Engineer: The target is a bacterial CRP/FNR family transcriptional regulator, the anaerobic regulatory protein.

Target sequence: MAARKLSPKTRSNTTGVPSKRSFSGILPNLPIQFSESLLANAKPQSLAEREVLFEAGDVADGCYRLEQGLLKVSIASPQGDERILTILGPGSIVGELAIIDGLPRSATVVAIRDCKLSYMGREAFVSCLREYPEIYSDLVSTLVSRLREADNAMAAASFLSVKARVARALLELAEHLGRETESGRIVILHKIRQSDIAAMAGVARENVSRTLTELKGRGLIG

Starting minibinder: ERERYERLGYSQEIADRVAELAKSGVSTDDILELLTAIARLRRAIIANIASGDGDSEFEEITETLRRELLEKIKKIEEKAKKQ

A model of the two together, with the target as the first chain:
């Protein structure tokens, strides 16, 4: 709960459990034939913690669904600093942008935890979409959600103070990885490094440490 | 730039309008055009973030793609109303 109080955006009608968490990573209620076709053409793959799935600029020939674990999606600044665009949990599709527009990978994807993935080749992915047009709305909604996340990240760099950017990163973590407790608090079930929070916020790590200490002192986080 | 700040409302508007189009039974070709346009806009935004600063060329490209996406949505909405 405390992390959400610092969001600069108005989130009317949002009460404790972000609806975008289930939306951003999962294609719910898929037709059985679509799920079976997708799984029949998918290849299982494992990825160890800190291992790179692919890098920005790589030639793409397929995309992935994250079955277990956590991934971070990042880019590098011209100075080489990491900027995290998003963190993906189980059920998320990753690498879809390059398949949709035919261009190289737009970002680097790295495992935060050990991961299990399903790999889908370009032709298999496109064929499944054509066979099950009812999935387009879910895919469109996912892409638009990621578009909003990218827009928000760009706006935050222009308009938000360092403290506000850190708070926004915490709220994003709560939205994507959080679970609401019986007391109404949001608990993030995975350990997240301060360096990753810094990369999400686009600030130096010491600013994250300072901000977290300040928020703890005010009772807004635990 | 403060003009970028105003664009936050456009992303939510885009989301709402595209979701409504998907419910209306728009053709597969039109949906694929929308997906491609959304992907290109997102890629432009990512490139803008990677540049780290208000590079006016990246911002102008992003705005052009945003306007083109909105026009494409409008045209498809008009086709859907006639059907």
């Amino acid at each position: 709960m405390a992390a959400r109080k610092l969001s600069p955006k108005t989130r009317s009608n949002t009460t404790g459990v972000p609806s975008k968490r289930s939306f951003s990573g999962i294609l719910p209620n898929l037709p059985i034939q679509f799920s079976e076709s997708l799984l029949a053409n998918a290849k299982p793959q494992s990825l160890a913690e800190r291992e790179v799935l692919f890098e920005a600029g790589d030639v793409a020939d397929g995309c992935y669904r994250l079955e277990q674990g956590l991934l971070k999606v990042s880019i590098a600044s011209p100075q080489g600093d990491e900027r995290i665009l998003t963190i993906l949990g189980p059920g998320s599709i990753v690498g879809e942008l390059a398949i949709i527009d035919g261009l190289p990978r737009s970002a680097t994807v790295v495992a935060i935890r050990d991961c299990k993935l399903s790999y889908m080749g370009r032709e298999a992915f496109v064929s499944c979409l054509r066979e099950y047009p009812e999935i387009y709305s879910d895919l469109v909604s996912t892409l638009v959600s990621r578009l909003r996340e990218a827009d928000n990240a760009m706006a935050a760099a222009s308009f938000l103070s360092v403290k506000a950017r850190v708070a926004r990163a915490l709220l994003e973590l709560a939205e994507h990885l959080g679970r609401e407790t019986e007391s109404g608090r949001i608990v993030i079930l995975h350990k997240i490094r301060q360096s990753d929070i810094a990369a999400m916020a686009g600030v130096a790590r010491e600013n994250v440490s300072r901000t977290l200490t300040e928020l703890k002192g005010r009772g807004l986080i635990g | 730039e403060r003009e970028r700040y105003e664009r936050l409302g456009y992303s939510q508007e885009i989301a709402d309008r595209v979701a409504e189009l998907a419910k209306s039974g728009v053709s597969t070709d039109d949906i694929l055009e929308l997906l491609t346009a959304i992907a290109r806009l997102r890629r432009a935004i990512i490139a803008n973030i990677a540049s780290g600063d208000g590079d006016s060329e990246f911002e102008e490209i992003t705005e052009t793609l945003r306007r083109e996406l909105l026009e494409k949505i409008k045209k498809i909405e008009e086709k859907a109303k006639k059907q």

Analyst: All structures and outcomes here are computed predictions, not experimental measurements.

Engineer: The first mutant is p.Ile45Phe. In the binder's second helix, Ile45 rests against target Leu147, Ala150, Asp151 and Met154. What does an aromatic ring do there?

Analyst: The modelled interface is about as good as before, so the starting sequence remains the working design. Phe45 meets the same residues, while binder Arg66 loses its salt bridge to target Asp151. The extra bulk seems to find nothing new to cover.

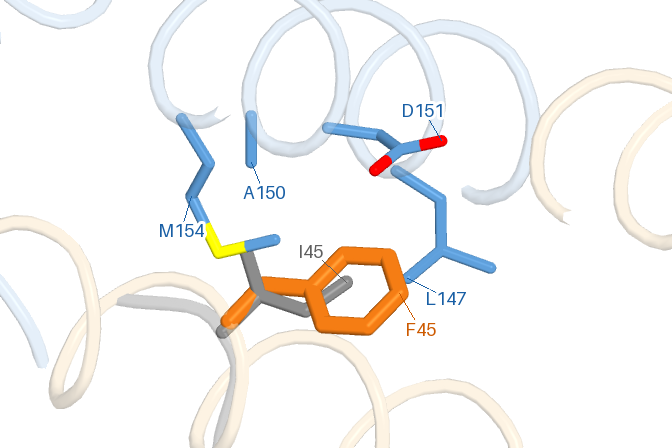
Binder p.Ile45Phe near target Leu147, Ala150, Asp151 and Met154, with the old side chain gray, the new one orange and target residues blue. The close-ups each come from a single predicted structure, whose polar contacts are dashed; some don't hold up in repeat predictions, and the text doesn't count them.

Engineer: What about p.Leu32Trp with p.Ile49Val, in the same helix? Leu32 only grazes target Tyr136, while Ile49 lies against target Ile75, Ala150 and Met154.

Analyst: The pair is expected to make little difference and is not kept. Trp32 reaches target Ile100 and Leu129, and Val49 trades Ala150 for Arg83. A gain might offset a loss, but the two effects cannot be separated.

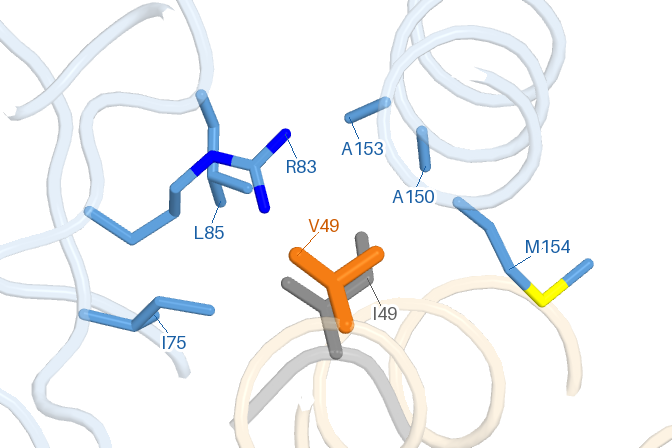
Binder p.Ile49Val beside target Ile75, Arg83, Ala150 and Met154.

Engineer: Back at Ile45, how does p.Ile45Thr fare on that target patch of Leu147, Ala150, Asp151 and Met154?

Analyst: The modelled interaction holds steady, and isoleucine stays. The smaller, more polar threonine retains only Ala150. Since phenylalanine is also tolerated, this position appears less demanding than its contacts suggest.

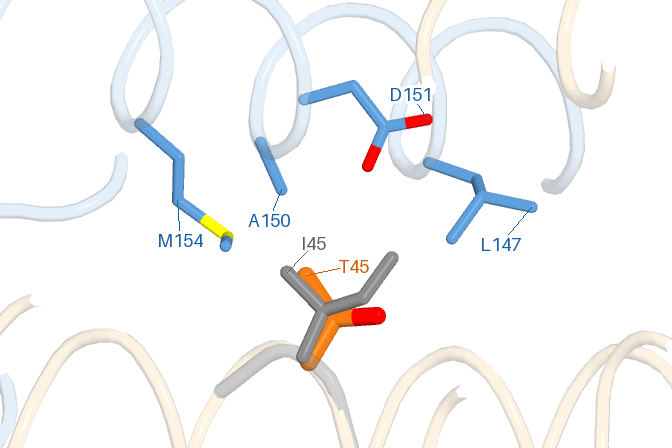
Binder p.Ile45Thr with target Leu147, Ala150, Asp151 and Met154.

Engineer: Next come p.Glu1Met and p.Arg4His. Glu1, at the binder's tip, brushes target Phe159, and Arg4, in the first helix, hydrogen-bonds to target Ser158. What happens?

Analyst: The modelled interface improves, and this mutant becomes the working design. Met1 settles against Phe159, and His4 against both Ser158 and Phe159. A hydrophobic ring probably suits these neighbours better than the charged originals, though neither replacement can be credited alone.

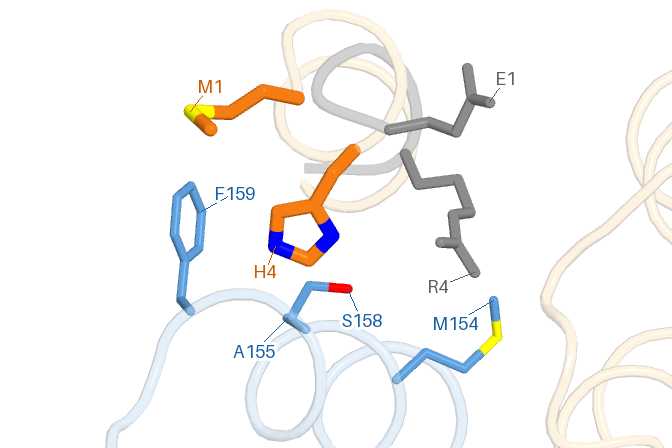
Binder p.Glu1Met and p.Arg4His near target Ser158 and Phe159.

Engineer: Ile38, in the binder's second helix, sits against target Leu143 and Val144. What follows from p.Ile38Arg?

Analyst: It is expected to hurt badly, so Ile38 stays. The mutant cannot be placed reliably on the target, leaving no new contacts to describe. The likely cause is a long, charged side chain forced into a hydrophobic contact, where shedding its water is costly.

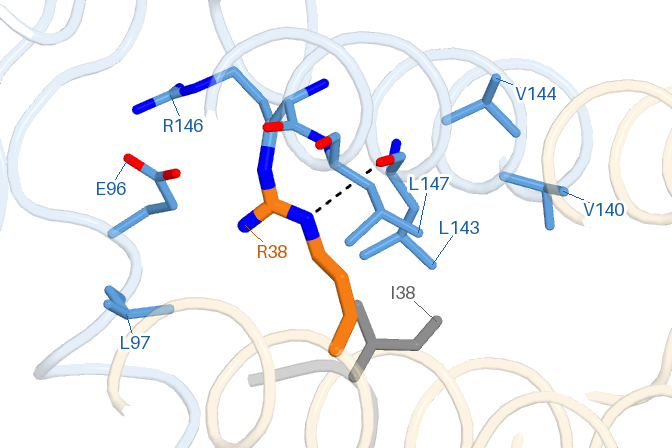
Binder p.Ile38Arg with target Val140, Leu143, Val144 and Leu147.

Engineer: And p.Thr28Val? Thr28 lies early in that helix, touching target Tyr136.

Analyst: The modelled interaction is essentially unchanged, and the replacement is dropped. Valine also touches Tyr136, while binder Val18 loses contact with target Val144. Threonine and valine have similar shapes, so the hydroxyl seems to matter little.

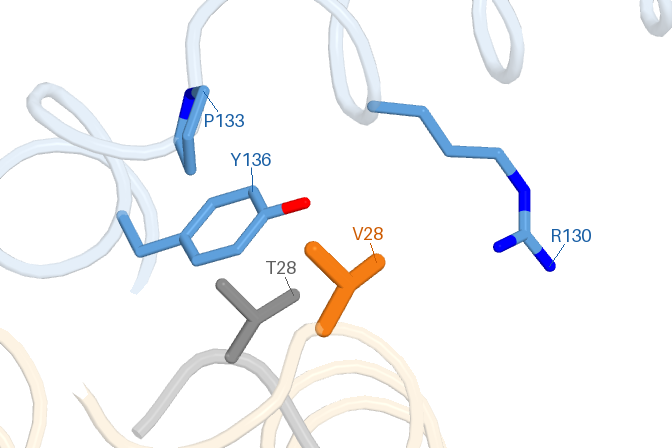
Binder p.Thr28Val near target Arg130, Pro133 and Tyr136.

Engineer: At the helix's other end, Ser51 is only just within reach of target Pro78. What does p.Ser51Ala do?

Analyst: It is expected neither to help nor to hurt, so serine remains. Alanine is equally marginal against Pro78, although binder Leu8 picks up target Asp151. Both small residues probably contribute little at this edge.

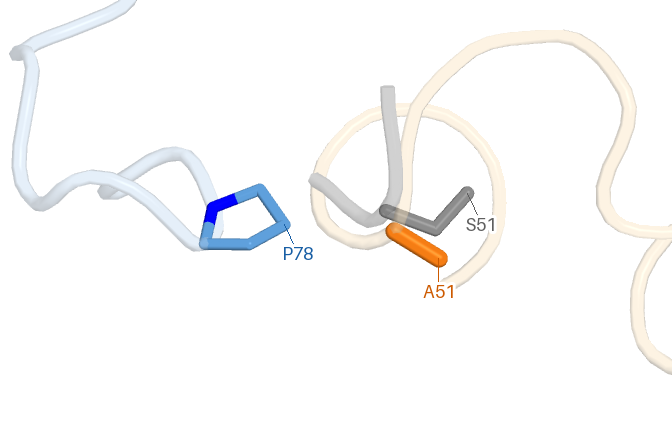
Binder p.Ser51Ala beside target Pro78.

Engineer: Ala15, in the binder's first helix, contacts target Arg148. How does p.Ala15Glu come out?

Analyst: The modelled interface stays about level, and the working design keeps alanine. Glu15 forms a salt bridge with Arg148 and touches target Val144, while binder Ala39 loses target Leu97. The charges are complementary, but the pairing brings no clear net benefit in this mutant.

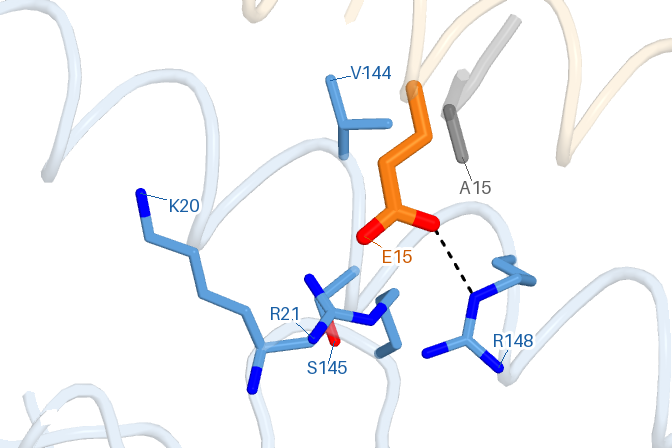
Binder p.Ala15Glu with target Val144, Ser145 and Arg148.

Engineer: Consider p.Leu35Ala with p.Arg42Phe, in the second helix. Leu35 nestles against target Leu139, Val140 and Leu143, and Arg42 against target Arg146 and Leu147.

Analyst: Together they leave the modelled interaction much as it is, and neither is kept. Ala35 only skims target Ile100, Val140 and Leu143, while Phe42 lies on target Leu97, Arg146 and Ala150. A useful ring could be compensating for lost leucine packing, or both replacements could be neutral.

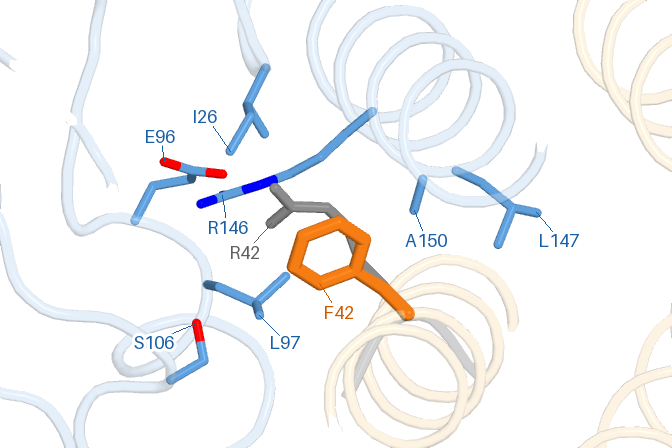
Binder p.Arg42Phe among target Leu97, Arg146, Leu147 and Ala150.

Engineer: What about p.Tyr5Trp in the first helix, where Tyr5 leans on target Phe159?

Analyst: No real change is expected, so tyrosine stays. Trp5 makes no consistent target contact, and binder Leu8 gains target Asp151. This suggests that the contact from position 5 is dispensable.

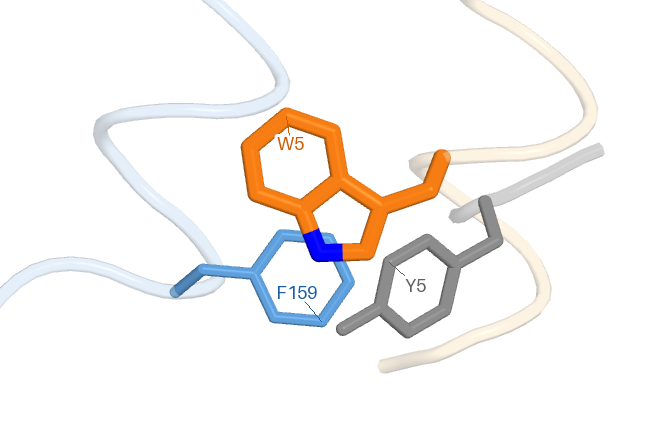
Binder p.Tyr5Trp near target Phe159.

Engineer: The next mutant combines p.Leu41Met and p.Arg43Glu in the second helix. Leu41 touches target Leu147. Arg43 forms a salt bridge with target Asp101, contacts Leu103 and Ser106, and hydrogen-bonds to the Pro104 backbone. What is the result?

Analyst: The modelled interface deteriorates, and the pair is discarded. Met41 still meets Leu147, but Glu43 has only a hydrogen bond to Ser106. The binder shifts, gaining contacts with target Arg148, Tyr136 and Ile100, while its Leu8 and Ile49 lose target Ala155 and Ile75, respectively. Reversing the charge near Asp101 is the likeliest cause, although it is not tested alone.

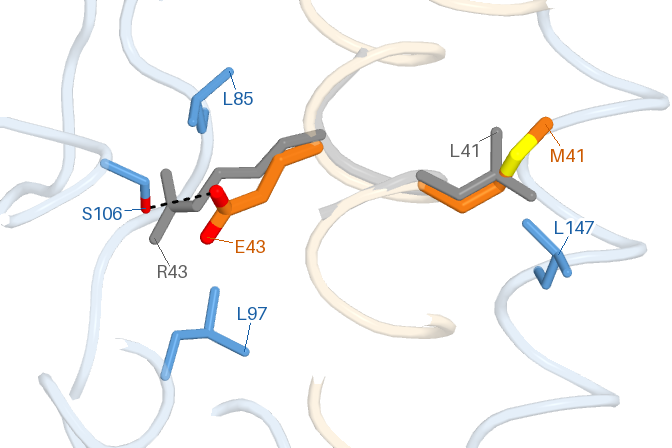
Binder p.Leu41Met and p.Arg43Glu near target Leu97, Ser106 and Leu147, with the old binder laid onto the new pose.

Engineer: How does p.Arg42Tyr do on its own? Arg42 lies along target Arg146 and Leu147.

Analyst: The modelled interaction gets stronger, and Tyr42 enters the working design. It keeps those neighbours and adds target Leu97 and Ala150. Binder His4 also gains a hydrogen bond to target Ser158, and binder Ile46 reaches target Ser106. The ring plausibly fills this largely hydrophobic patch while removing a positive charge beside Arg146. Phenylalanine may offer something similar, masked earlier by p.Leu35Ala.

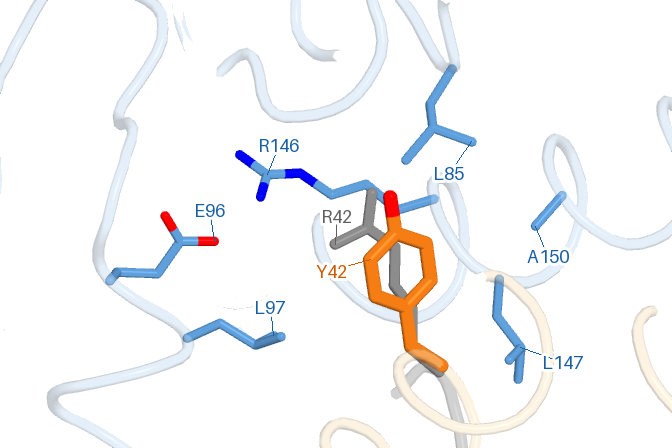
Binder p.Arg42Tyr among target Leu97, Arg146, Leu147 and Ala150.

Engineer: Now take p.Ser11Gln with p.Tyr42Glu. Ser11, in the first helix, touches target Arg148 and hydrogen-bonds to target Asp151, and Tyr42 covers the patch just described.

Analyst: This combination is expected to hurt and is not carried forward. Gln11 touches target Leu147 instead, and Glu42 retains only Leu97. New contacts appear with target Asp101, Asp151 and Ala157, but binder Met1 and His4 let go of target Phe159 and Ser158, respectively. Trading the ring for a carboxylate probably costs packing, though the lost Ser11 hydrogen bond may matter too.

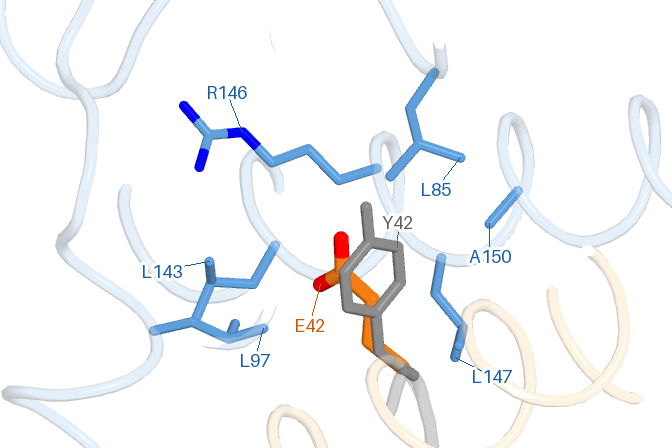
Binder p.Tyr42Glu with target Leu97, Arg146, Leu147 and Ala150.

Engineer: What of p.Gln12Asp with p.Leu35Ile? Gln12, in the first helix, hardly reaches target Arg148, and Leu35 rests on target Leu139 and Val140.

Analyst: The modelled interface neither improves nor deteriorates, so the working design stands. Asp12 makes a salt bridge with Arg148, and Ile35 meets target Ile100, Val140 and Leu143. Along the second helix, contact is gained with target Val144, but others with Asp101, Ser106 and Ala150 are lost. The exchanges may simply cancel.

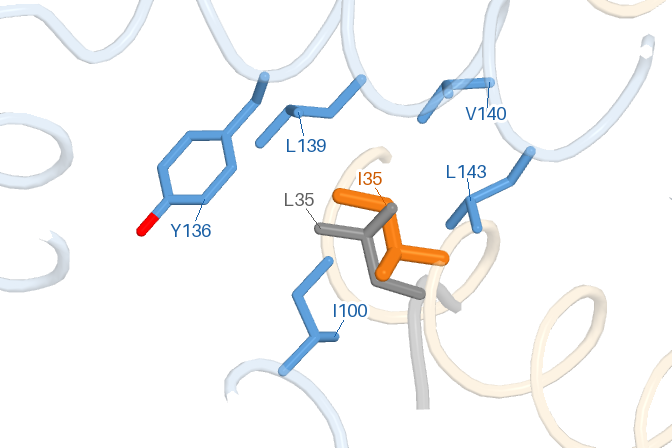
Binder p.Leu35Ile beside target Ile100, Leu139, Val140 and Leu143.

Engineer: Binder His4 now touches target Phe159 and hydrogen-bonds to target Ser158. What does p.His4Tyr bring?

Analyst: It is expected to help, and it joins the working design. Tyr4 lies against target Ala155, Ala156 and Leu160 and hydrogen-bonds to Arg168. Binder Met1 moves from Phe159 to Leu160, while binder Glu3 and Arg7 pick up Phe159 and Ala155, respectively. The longer ring and its hydroxyl seem to reach a better site, outweighing contacts lost with target Val140 and Leu147.

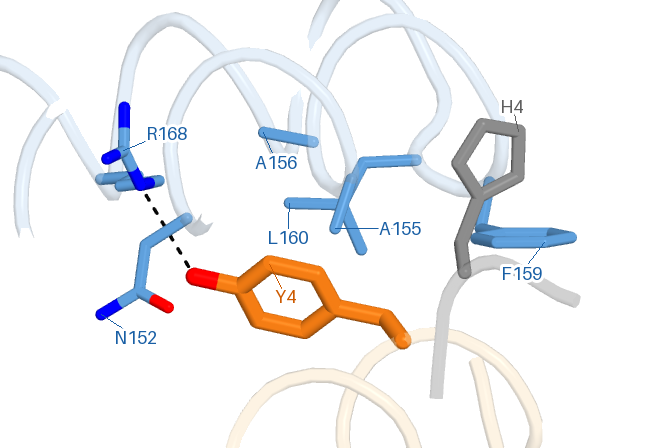
Binder p.His4Tyr near target Ala155, Ala156, Leu160 and Arg168, with the old binder laid onto the new pose.

Engineer: How does p.Ala15Glu fare in this working design, where Ala15 only brushes target Val144 and Arg148?

Analyst: Here the modelled interface improves, and Glu15 is kept. It stretches along target Val144, Ser145 and Arg148, again forming the salt bridge. Binder Ser11 gains contact with Arg148, while binder Ala39 loses target Leu97 and Asp101. The same replacement is neutral without Tyr4 and Tyr42, so they may seat the binder in a way that leaves glutamate more of a gap to fill.

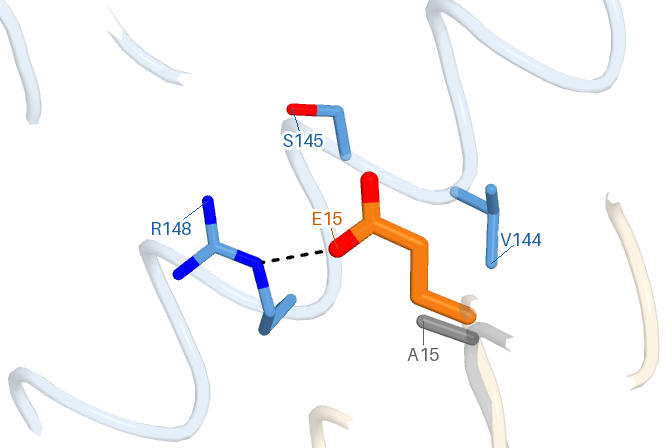
Binder p.Ala15Glu beside target Val144, Ser145 and Arg148.

Engineer: And p.Ile31Val with p.Ser51Phe, in the second helix? Ile31 sits against target Tyr136, and Ser51 grazes target Pro78.

Analyst: The modelled interaction gets weaker, and both are set aside. Val31 still meets Tyr136, Phe51 rests on Pro78, and contacts are added with target Leu97, Asp101 and Ser106. These contacts do not explain the decline, and neither replacement can be singled out.

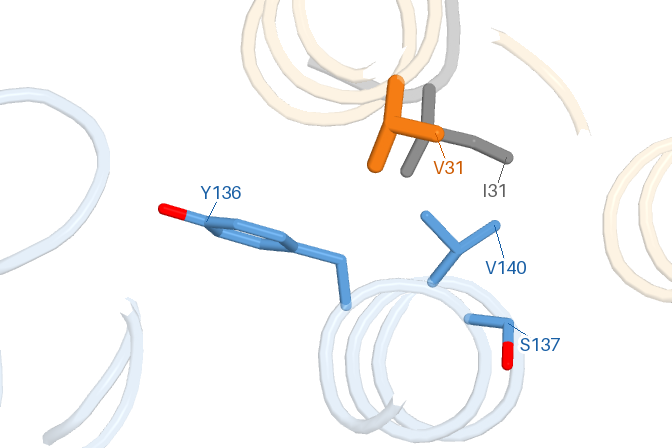
Binder p.Ile31Val near target Tyr136, Ser137 and Val140.

Engineer: Which design comes out best overall?

Analyst: The one carrying p.Glu1Met, p.Arg4Tyr, p.Ala15Glu and p.Arg42Tyr. Its modelled interface is far better than the starting one and is predicted with confidence.

Final sequence: MREYYERLGYSQEIEDRVAELAKSGVSTDDILELLTAIARLYRAIIANIASGDGDSEFEEITETLRRELLEKIKKIEEKAKKQ

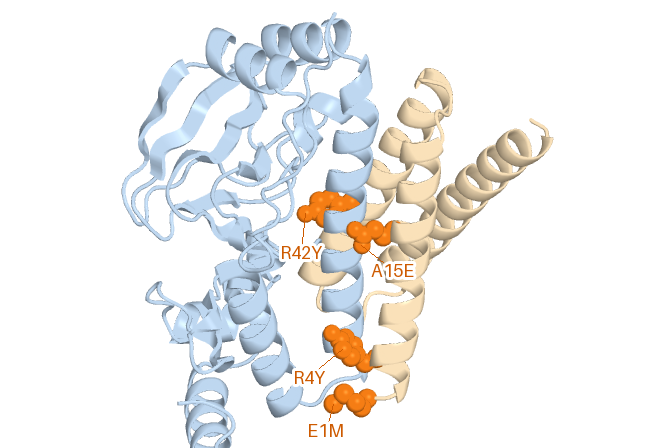
The final complex, with the target pale blue, the binder pale orange and side chains that differ from the start as orange spheres.

Engineer: So what does this target want from a binder?

Analyst: The predictions favor a hydrophobic second-helix face along target Val140, Leu143, Val144 and Leu147, with binder Ile38 at its centre and Tyr42 reaching Leu97 and Ala150. Around it, they favor matched charges: binder Arg43 with target Asp101 and, once both new tyrosines are present, binder Glu15 with target Arg148. Near the binder's tip, they favor tyrosine at position 4, lying on target Ala155, Ala156 and Leu160 and hydrogen-bonding to Arg168, with Met1 alongside.

Binder positions 5, 28 and 45 tolerate the replacements tried. The clearest thing to avoid is arginine at position 38. Glutamate at 42 or 43 also looks unfavorable, though that evidence comes from paired replacements, as does the warning against combining Val31 with Phe51.